# Shaping a nanobody against ATP synthase subunit delta

The target was subunit delta of ATP synthase, the enzyme that makes ATP, from the bacterial family Selenomonadaceae. The nanobody's site lay across helices and their adjoining loops, a surface mixing hydrophobic and charged residues.

Target sequence: MLNMELARKYARAIFELACEDDALVEYGEDLAKVQQLYHDCPELKAYLCNPNIQPEDKKSLLREVFEGGVRETVLNFLLLLIDKRRMMVFDAISSIFGQLSNEKLGIAVADVTTVDALSPEQLKGLTAKLESVTGKQVTLREHRDPSLIGGVVVRIGDRRIDGSIKGRLAAMTAELMAN

Starting nanobody: QVQLVETGGGLVQPGGSLRLSCTASGFTISGSVMNWVRQAPGKGLEWLSGIIVIIDATYYADSVKGRFTISRDNAKNTLYLQMNSLQPDDTAVYFCAKDVFPLSGGGVWYSDRSYWGQGTQVTVSS

Structure prediction before any mutation:
Amino acid sequence: MLNMELARKYARAIFELACEDDALVEYGEDLAKVQQLYHDCPELKAYLCNPNIQPEDKKSLLREVFEGGVRETVLNFLLLLIDKRRMMVFDAISSIFGQLSNEKLGIAVADVTTVDALSPEQLKGLTAKLESVTGKQVTLREHRDPSLIGGVVVRIGDRRIDGSIKGRLAAMTAELMAN
Amino acid sequence: QVQLVETGGGLVQPGGSLRLSCTASGFTISGSVMNWVRQAPGKGLEWLSGIIVIIDATYYADSVKGRFTISRDNAKNTLYLQMNSLQPDDTAVYFCAKDVFPLSGGGVWYSDRSYWGQGTQVTVSS
């Protein structure tokens, strides 16, 4: 978020490495592990982003936490981010990598916003219908917005589909299937 | 030779508490990332809590936040899990583990560099 141009450059670098290794999915999984822990443990994020902590200490911590847990090229990429003082943009880097990976693999991302969480059965049904309409593999990202005035909002690609307070998922699904 | 030995399991009534201990040998926990993991009957491994000991950073699965507390005693080379407000669905074998990671959805990532104890049984029933 602080410097998206810089984040794009780093994301493209690690994306090209993943393509060269024919390991896009595996690199994505490793970046997700790092991102998951980064978010689950705010103290880790604070430590890695603190300018008063020496790079060598930060790198030692990264090795202790992630060596053997992510592939060596991903670990080395994190160590490079420490040396370049770029760990602050890691979240943006991981997000852009995901976008590049999905584009390469032909995966569409559908953002689904609801007041109440959808059941696993509803999510599976919505995924299948979106795949049928778009002709692409679809991954859902679920969001909760209590301020949403009823219904379900789906955004996929450049399309936005809103449900009413009544006719939530069922009506939205019918609109998608109707052309 | 790395070993992890869990103790402190047992039978407890719903609403009760237990404190699990894990004694490490062959390495010092002070320089490690330590975890608690459980396996309920017929279920897969569930990651519960971790501690990055050198920075004293703790973190928890949503299913146990507020009820379970991870801690350690570096001098005794021992990791602890304080479990409060126990319910029947907390019944499981509880493992202490080195170098494992949470996965989304409650799973556990591990590798040939990960170490596990034998586990200790916790049974919550009236």

All structures and binding effects here were computed, and none was measured in a laboratory. Each variant was made from, and compared with, the best design so far, called the baseline. Numbering runs sequentially along each chain rather than following an antibody scheme.

## 1. I52L and W109Y

Predicted binding after I52L and W109Y was about the same, so the baseline stayed. In the binder's CDR2 loop, Ile52 had rested against target Leu44 and Val65, whereas leucine met Leu37. In CDR3, Trp109 had covered target Lys33, Gly68 and Gly69, whereas tyrosine reached Tyr47 and Ile53 and hydrogen-bonded to Asn50. Such different partners suggested another, comparable way of docking.

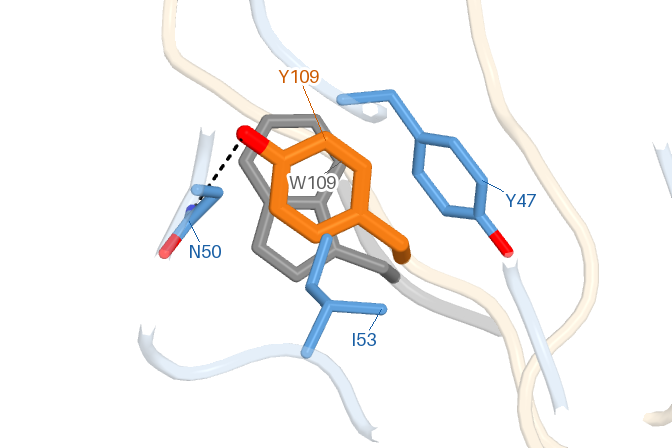
W109Y near target Tyr47, Asn50 and Ile53, with the old binder laid onto the new pose (old side chain gray, new orange, target residues blue). Dashes in these pictures mark polar contacts in a single prediction; the discussion ignores those that don't recur across predictions.

## 2. G31K

Placed in the baseline, G31K left modelled binding about where it was and was not kept. This CDR1 glycine had grazed target Glu64, and lysine only brushed Asp40 and Cys41, apparently too little contact for its charge to help.

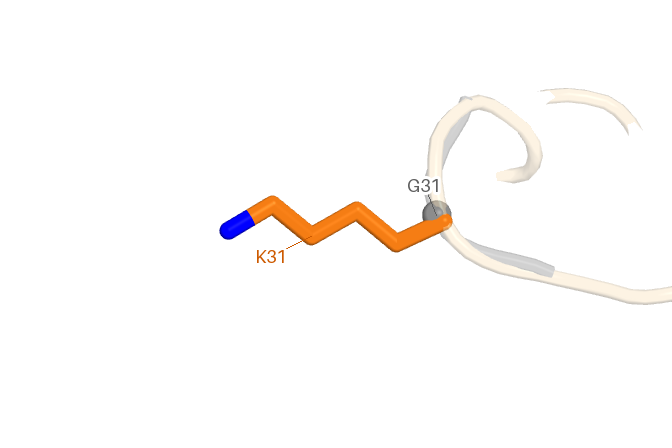
G31K, with the old binder laid onto the new pose and no target residue near enough to draw.

## 3. F101Y

With F101Y present, the binder's hold was predicted to tighten, and this became the baseline. The CDR3 ring kept its contacts with target Val65, Phe66 and Gly69, while gaining a hydrogen bond to the Val65 backbone. The pose shifted, bringing binder Pro102 against target Leu37. Tyrosine probably helped by adding a polar contact without giving up aromatic packing.

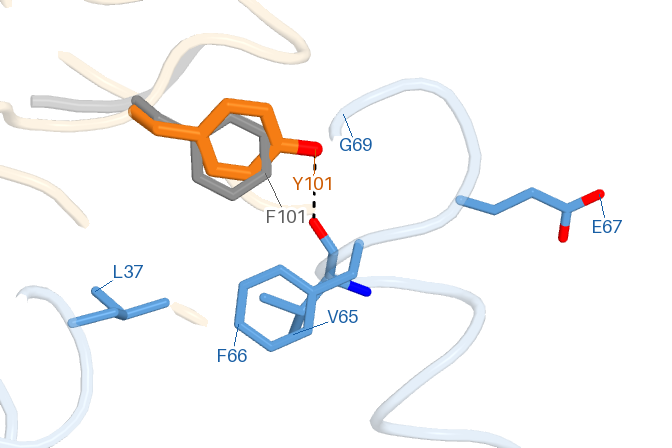
F101Y among target Leu37, Val65, Phe66, Glu67 and Gly69.

## 4. Y101V

The Y101V variant performed far worse than the baseline in the predictions. Tyrosine had lain across target Val65, Phe66 and Gly69, but with valine the binder could not be placed reliably. A short, branched side chain probably could not span that surface.

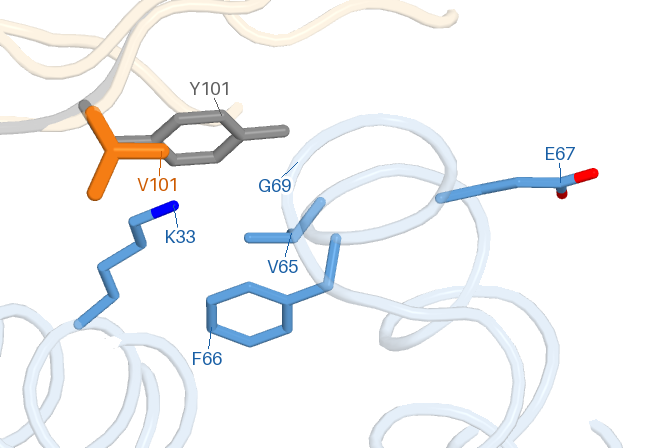
Y101V laid onto the earlier pose, near target Val65, Phe66 and Gly69.

## 5. S104L

Computed binding after S104L was weaker. This CDR3 serine had skimmed target Gln36, and leucine made fuller contact with it, but binder Pro102 lost target Leu37. The added bulk may have disturbed the neighboring fit.

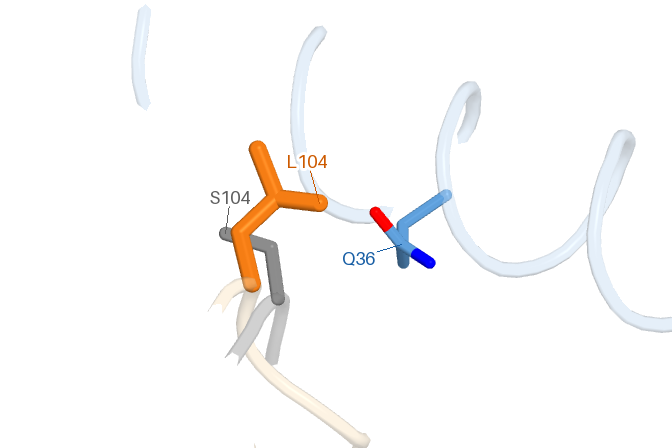
S104L beside target Gln36.

## 6. G31T and Y110E

Together, G31T and Y110E shifted predicted binding favorably, and both were carried forward. Binder Thr31 only grazed target Glu64, as glycine had. Binder Glu110 brushed target Gly68 and Gly69, whereas tyrosine had lacked a steady partner.

Elsewhere, binder Ile55 gained target Leu44, binder Trp109 gained target Phe66, and binder Asp99 approached the similarly charged target Glu64. The binder lost contacts from Ser32, Val33 and Tyr101 to target Glu64, Val65 and Gly69, respectively. The benefit may have been indirect, and neither mutation could be credited alone.

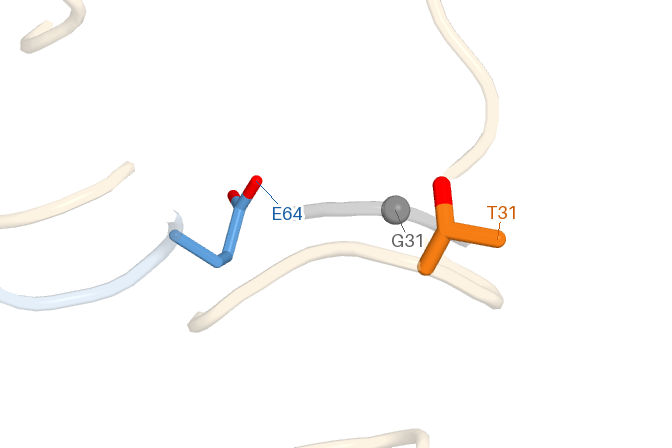
G31T beside target Glu64.

## 7. W109L

With W109L, the binder's hold was expected to loosen sharply. Tryptophan had bridged target Lys33, Phe66 and Gly69, while the leucine variant had no dependable docking arrangement. Hydrophobicity alone seemed a poor substitute for a broad, flat ring system.

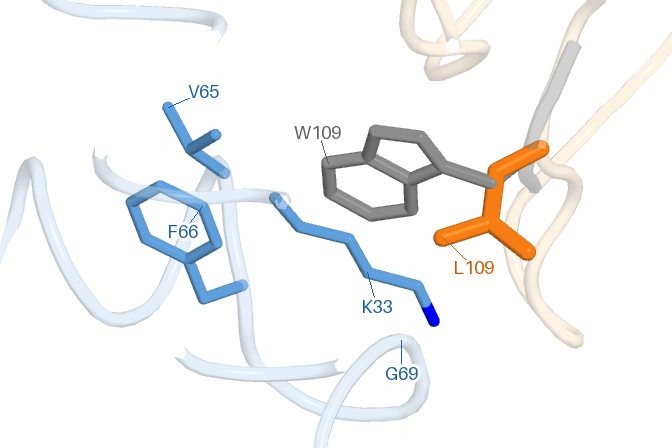
W109L laid onto the earlier pose, near target Lys33, Val65, Phe66 and Gly69.

## 8. D99N

The D99N variant was predicted to outperform the baseline and replaced it. In CDR3, aspartate had held a negative charge near target Glu64. Asparagine, similar in size but neutral, hydrogen-bonded to that glutamate, and binder Lys98 gained a salt bridge to it. Relieving repulsion was the likely benefit.

Other contacts rearranged too: binder Ile52 took over target Leu61 from binder Ile55, and binder Asp112 moved its backbone hydrogen bond from target Gly68 to Glu67.

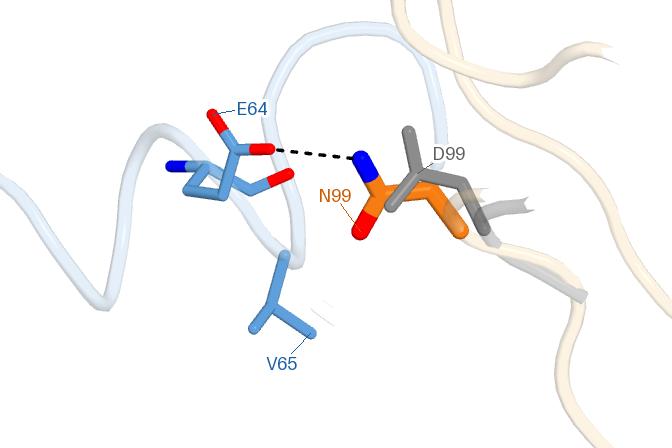
D99N beside target Glu64 and Val65.

## 9. K98E

Modelled binding after K98E was far weaker. Lysine's salt bridge to target Glu64 vanished, the new glutamate found no steady partner, and the binder docked differently. Reversing the charge probably turned attraction into repulsion.

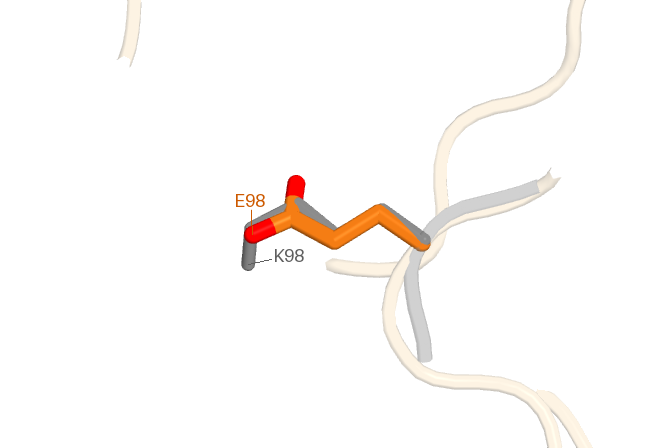
K98E, with the old binder laid onto the new pose and no target residue within drawing range.

## 10. S32A

Introducing S32A left predicted binding essentially unchanged, and the baseline kept serine. Both side chains at this CDR1 position only skimmed target Glu64, suggesting that the hydroxyl contributed little.

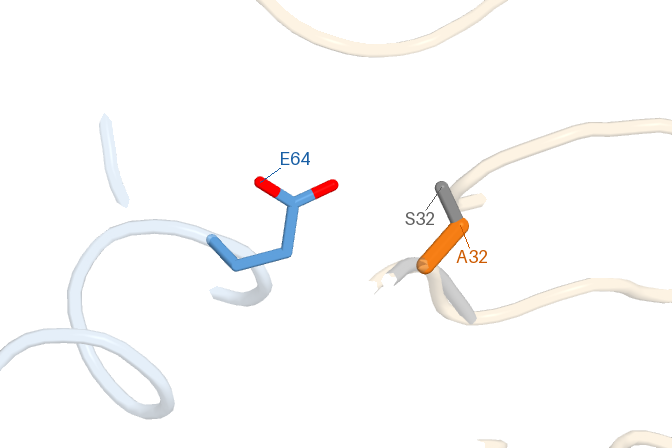
S32A beside target Glu64.

## 11. Y101F and W109Y

With Y101F and W109Y present, the computed hold loosened greatly. Binder Tyr101 had contacted target Val65, and binder Trp109 had covered target Lys33, Phe66 and Gly69. Although both positions stayed aromatic, no convincing pose emerged. The lost hydroxyl, the smaller ring or both could have been responsible.

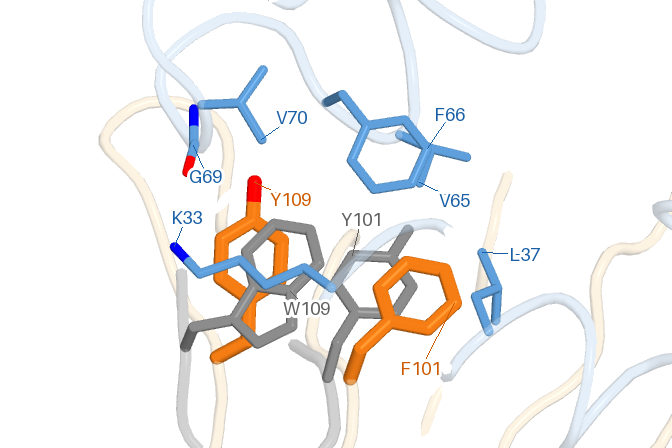
Y101F and W109Y near target Lys33, Leu37, Val65, Phe66 and Gly69.

## 12. I52H

The I52H variant fared far worse than the baseline in the modelling. Isoleucine had nestled against target Leu44 and Leu61, whereas histidine left the binder's placement uncertain. A polar ring probably suited those leucines poorly in both shape and chemistry.

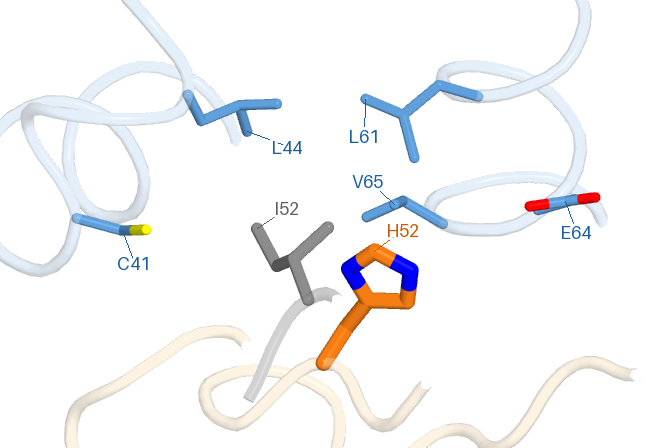
I52H among target Cys41, Leu44, Leu61, Glu64 and Val65.

## 13. Y59F

Predicted binding after Y59F was much weaker. The CDR2 ring still lay against target Leu37, Asp40 and Cys41, so its own contacts did not explain the drop. Farther away, CDR3 gained some packing, but binder Asp112 lost its backbone hydrogen bond to target Glu67.

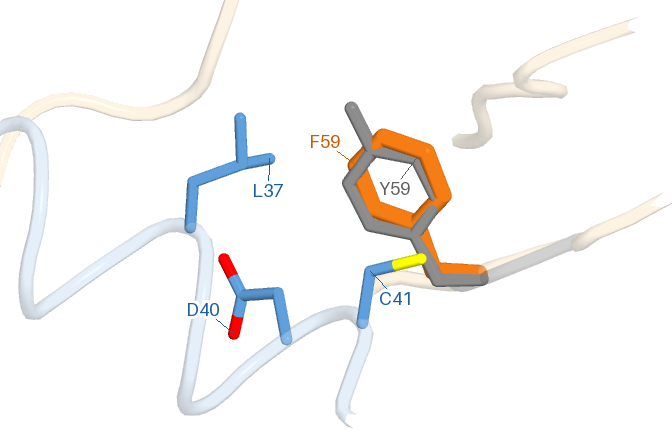
Y59F against target Leu37, Asp40 and Cys41.

## 14. R113S

Placed in the baseline, R113S shifted computed binding strongly for the worse. This CDR3 arginine had formed salt bridges with target Glu64 and Glu67, while serine scarcely reached Glu67. Binder Tyr101 regained its hydrogen bond to target Val65, but that and other rearrangements apparently could not replace a long, positive side chain.

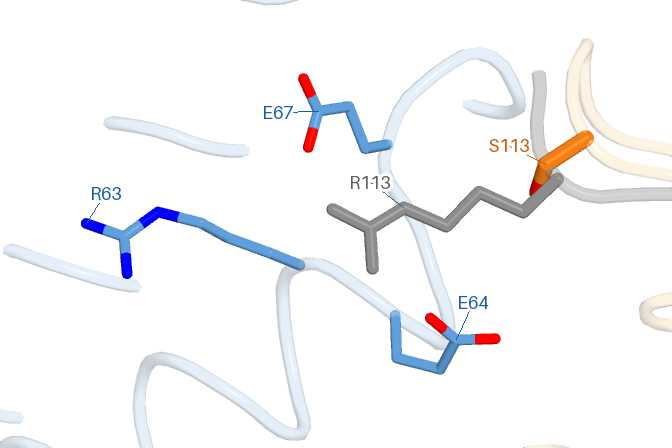
R113S near target Arg63, Glu64 and Glu67.

## 15. S32Y and Y59A

With S32Y and Y59A, the binder's hold was predicted to slacken markedly. Binder Tyr32 pressed more fully against target Glu64 than serine had. Binder Ala59 only brushed target Asp40, giving up the ring's packing against Leu37, Asp40 and Cys41. The pose shifted, and binder Ile52 lost target Leu61. Removing the ring was a plausible cause, though neither mutation was tested alone.

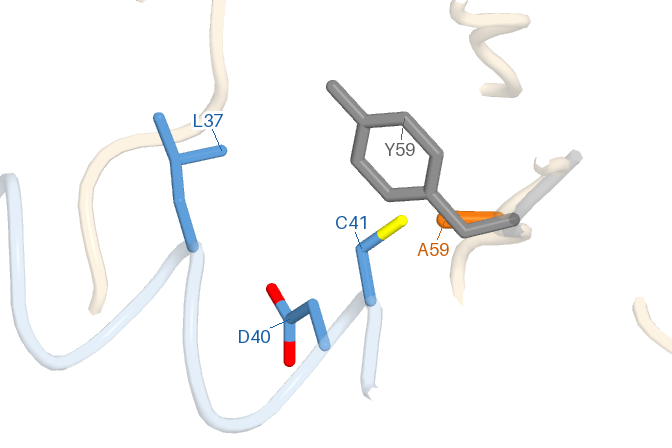
Y59A near target Leu37, Asp40 and Cys41.

## 16. S32A and W109F

The variant with S32A and W109F performed far below the baseline in the predictions. Binder Ala32 lost serine's faint contact with target Glu64. Binder Phe109 retained target Lys33 and Phe66 but no longer reached Gly69. Since S32A alone had changed little, the smaller ring was the likelier cause.

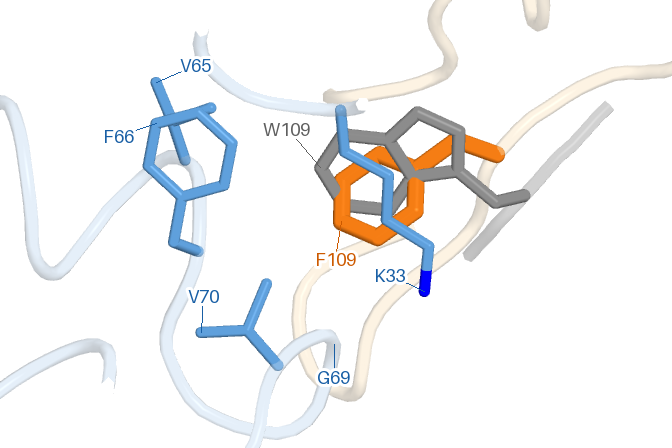
W109F among target Lys33, Val65, Phe66, Gly69 and Val70.

## 17. W109Q

Modelled binding after W109Q was far weaker. Glutamine hydrogen-bonded to target Lys33 and the backbones of Gly68 and Gly69, but lacked tryptophan's packing against Lys33 and Phe66. The pose shifted, and binder Asn99 and Asp112 lost their hydrogen bonds to target Glu64 and Glu67. The new polar contacts seemingly could not make up for the missing aromatic surface.

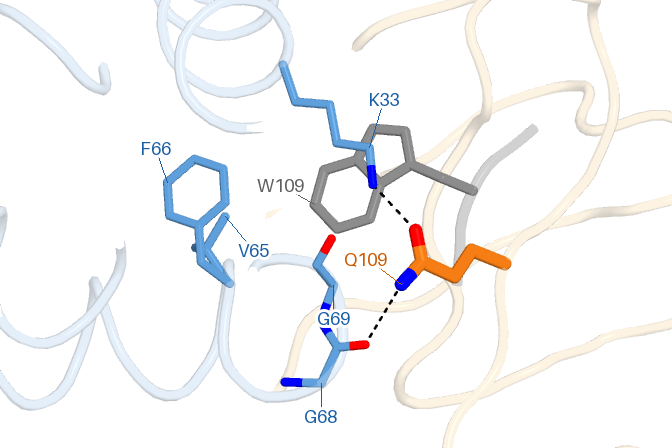
W109Q among target Lys33, Val65, Phe66, Gly68 and Gly69.

## The best design and what this target wants

The best design was variant 8, carrying G31T, D99N, F101Y and Y110E. It was predicted to bind far better than the start, with a confidently modelled interface.

Final sequence: QVQLVETGGGLVQPGGSLRLSCTASGFTISTSVMNWVRQAPGKGLEWLSGIIVIIDATYYADSVKGRFTISRDNAKNTLYLQMNSLQPDDTAVYFCAKNVYPLSGGGVWESDRSYWGQGTQVTVSS

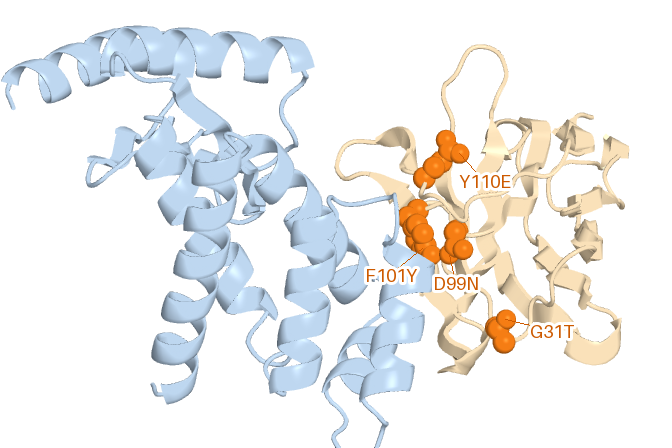
The final complex, with the target pale blue, the binder pale orange and side chains that differ from the start as orange spheres.

In CDR3, the predictions favored tryptophan at 109, spanning target Lys33, Phe66 and Gly69, and tyrosine at 101 against target Val65. Every variant replacing Trp109 fared far worse, except the early I52L and W109Y pair, which found different partners.

In CDR2, they favored an aliphatic side chain at 52 against target Leu44 and Leu61, and tyrosine, hydroxyl included, at 59 against target Leu37, Asp40 and Cys41. Binder Ile55 and Ala57 added packing, and binder Asp112 a backbone hydrogen bond, but these were never varied.

Around target Glu64 and Glu67, they favored a binder with positive side chains at 98 and 113 and a neutral hydrogen-bond donor at 99. Binder positions 31 and 32 appeared peripheral. The predictions argued against negative charge facing target Glu64 and, on the binder, against histidine at 52, leucine's extra bulk at 104 and trimming the aromatic side chains at 59, 101 and 109.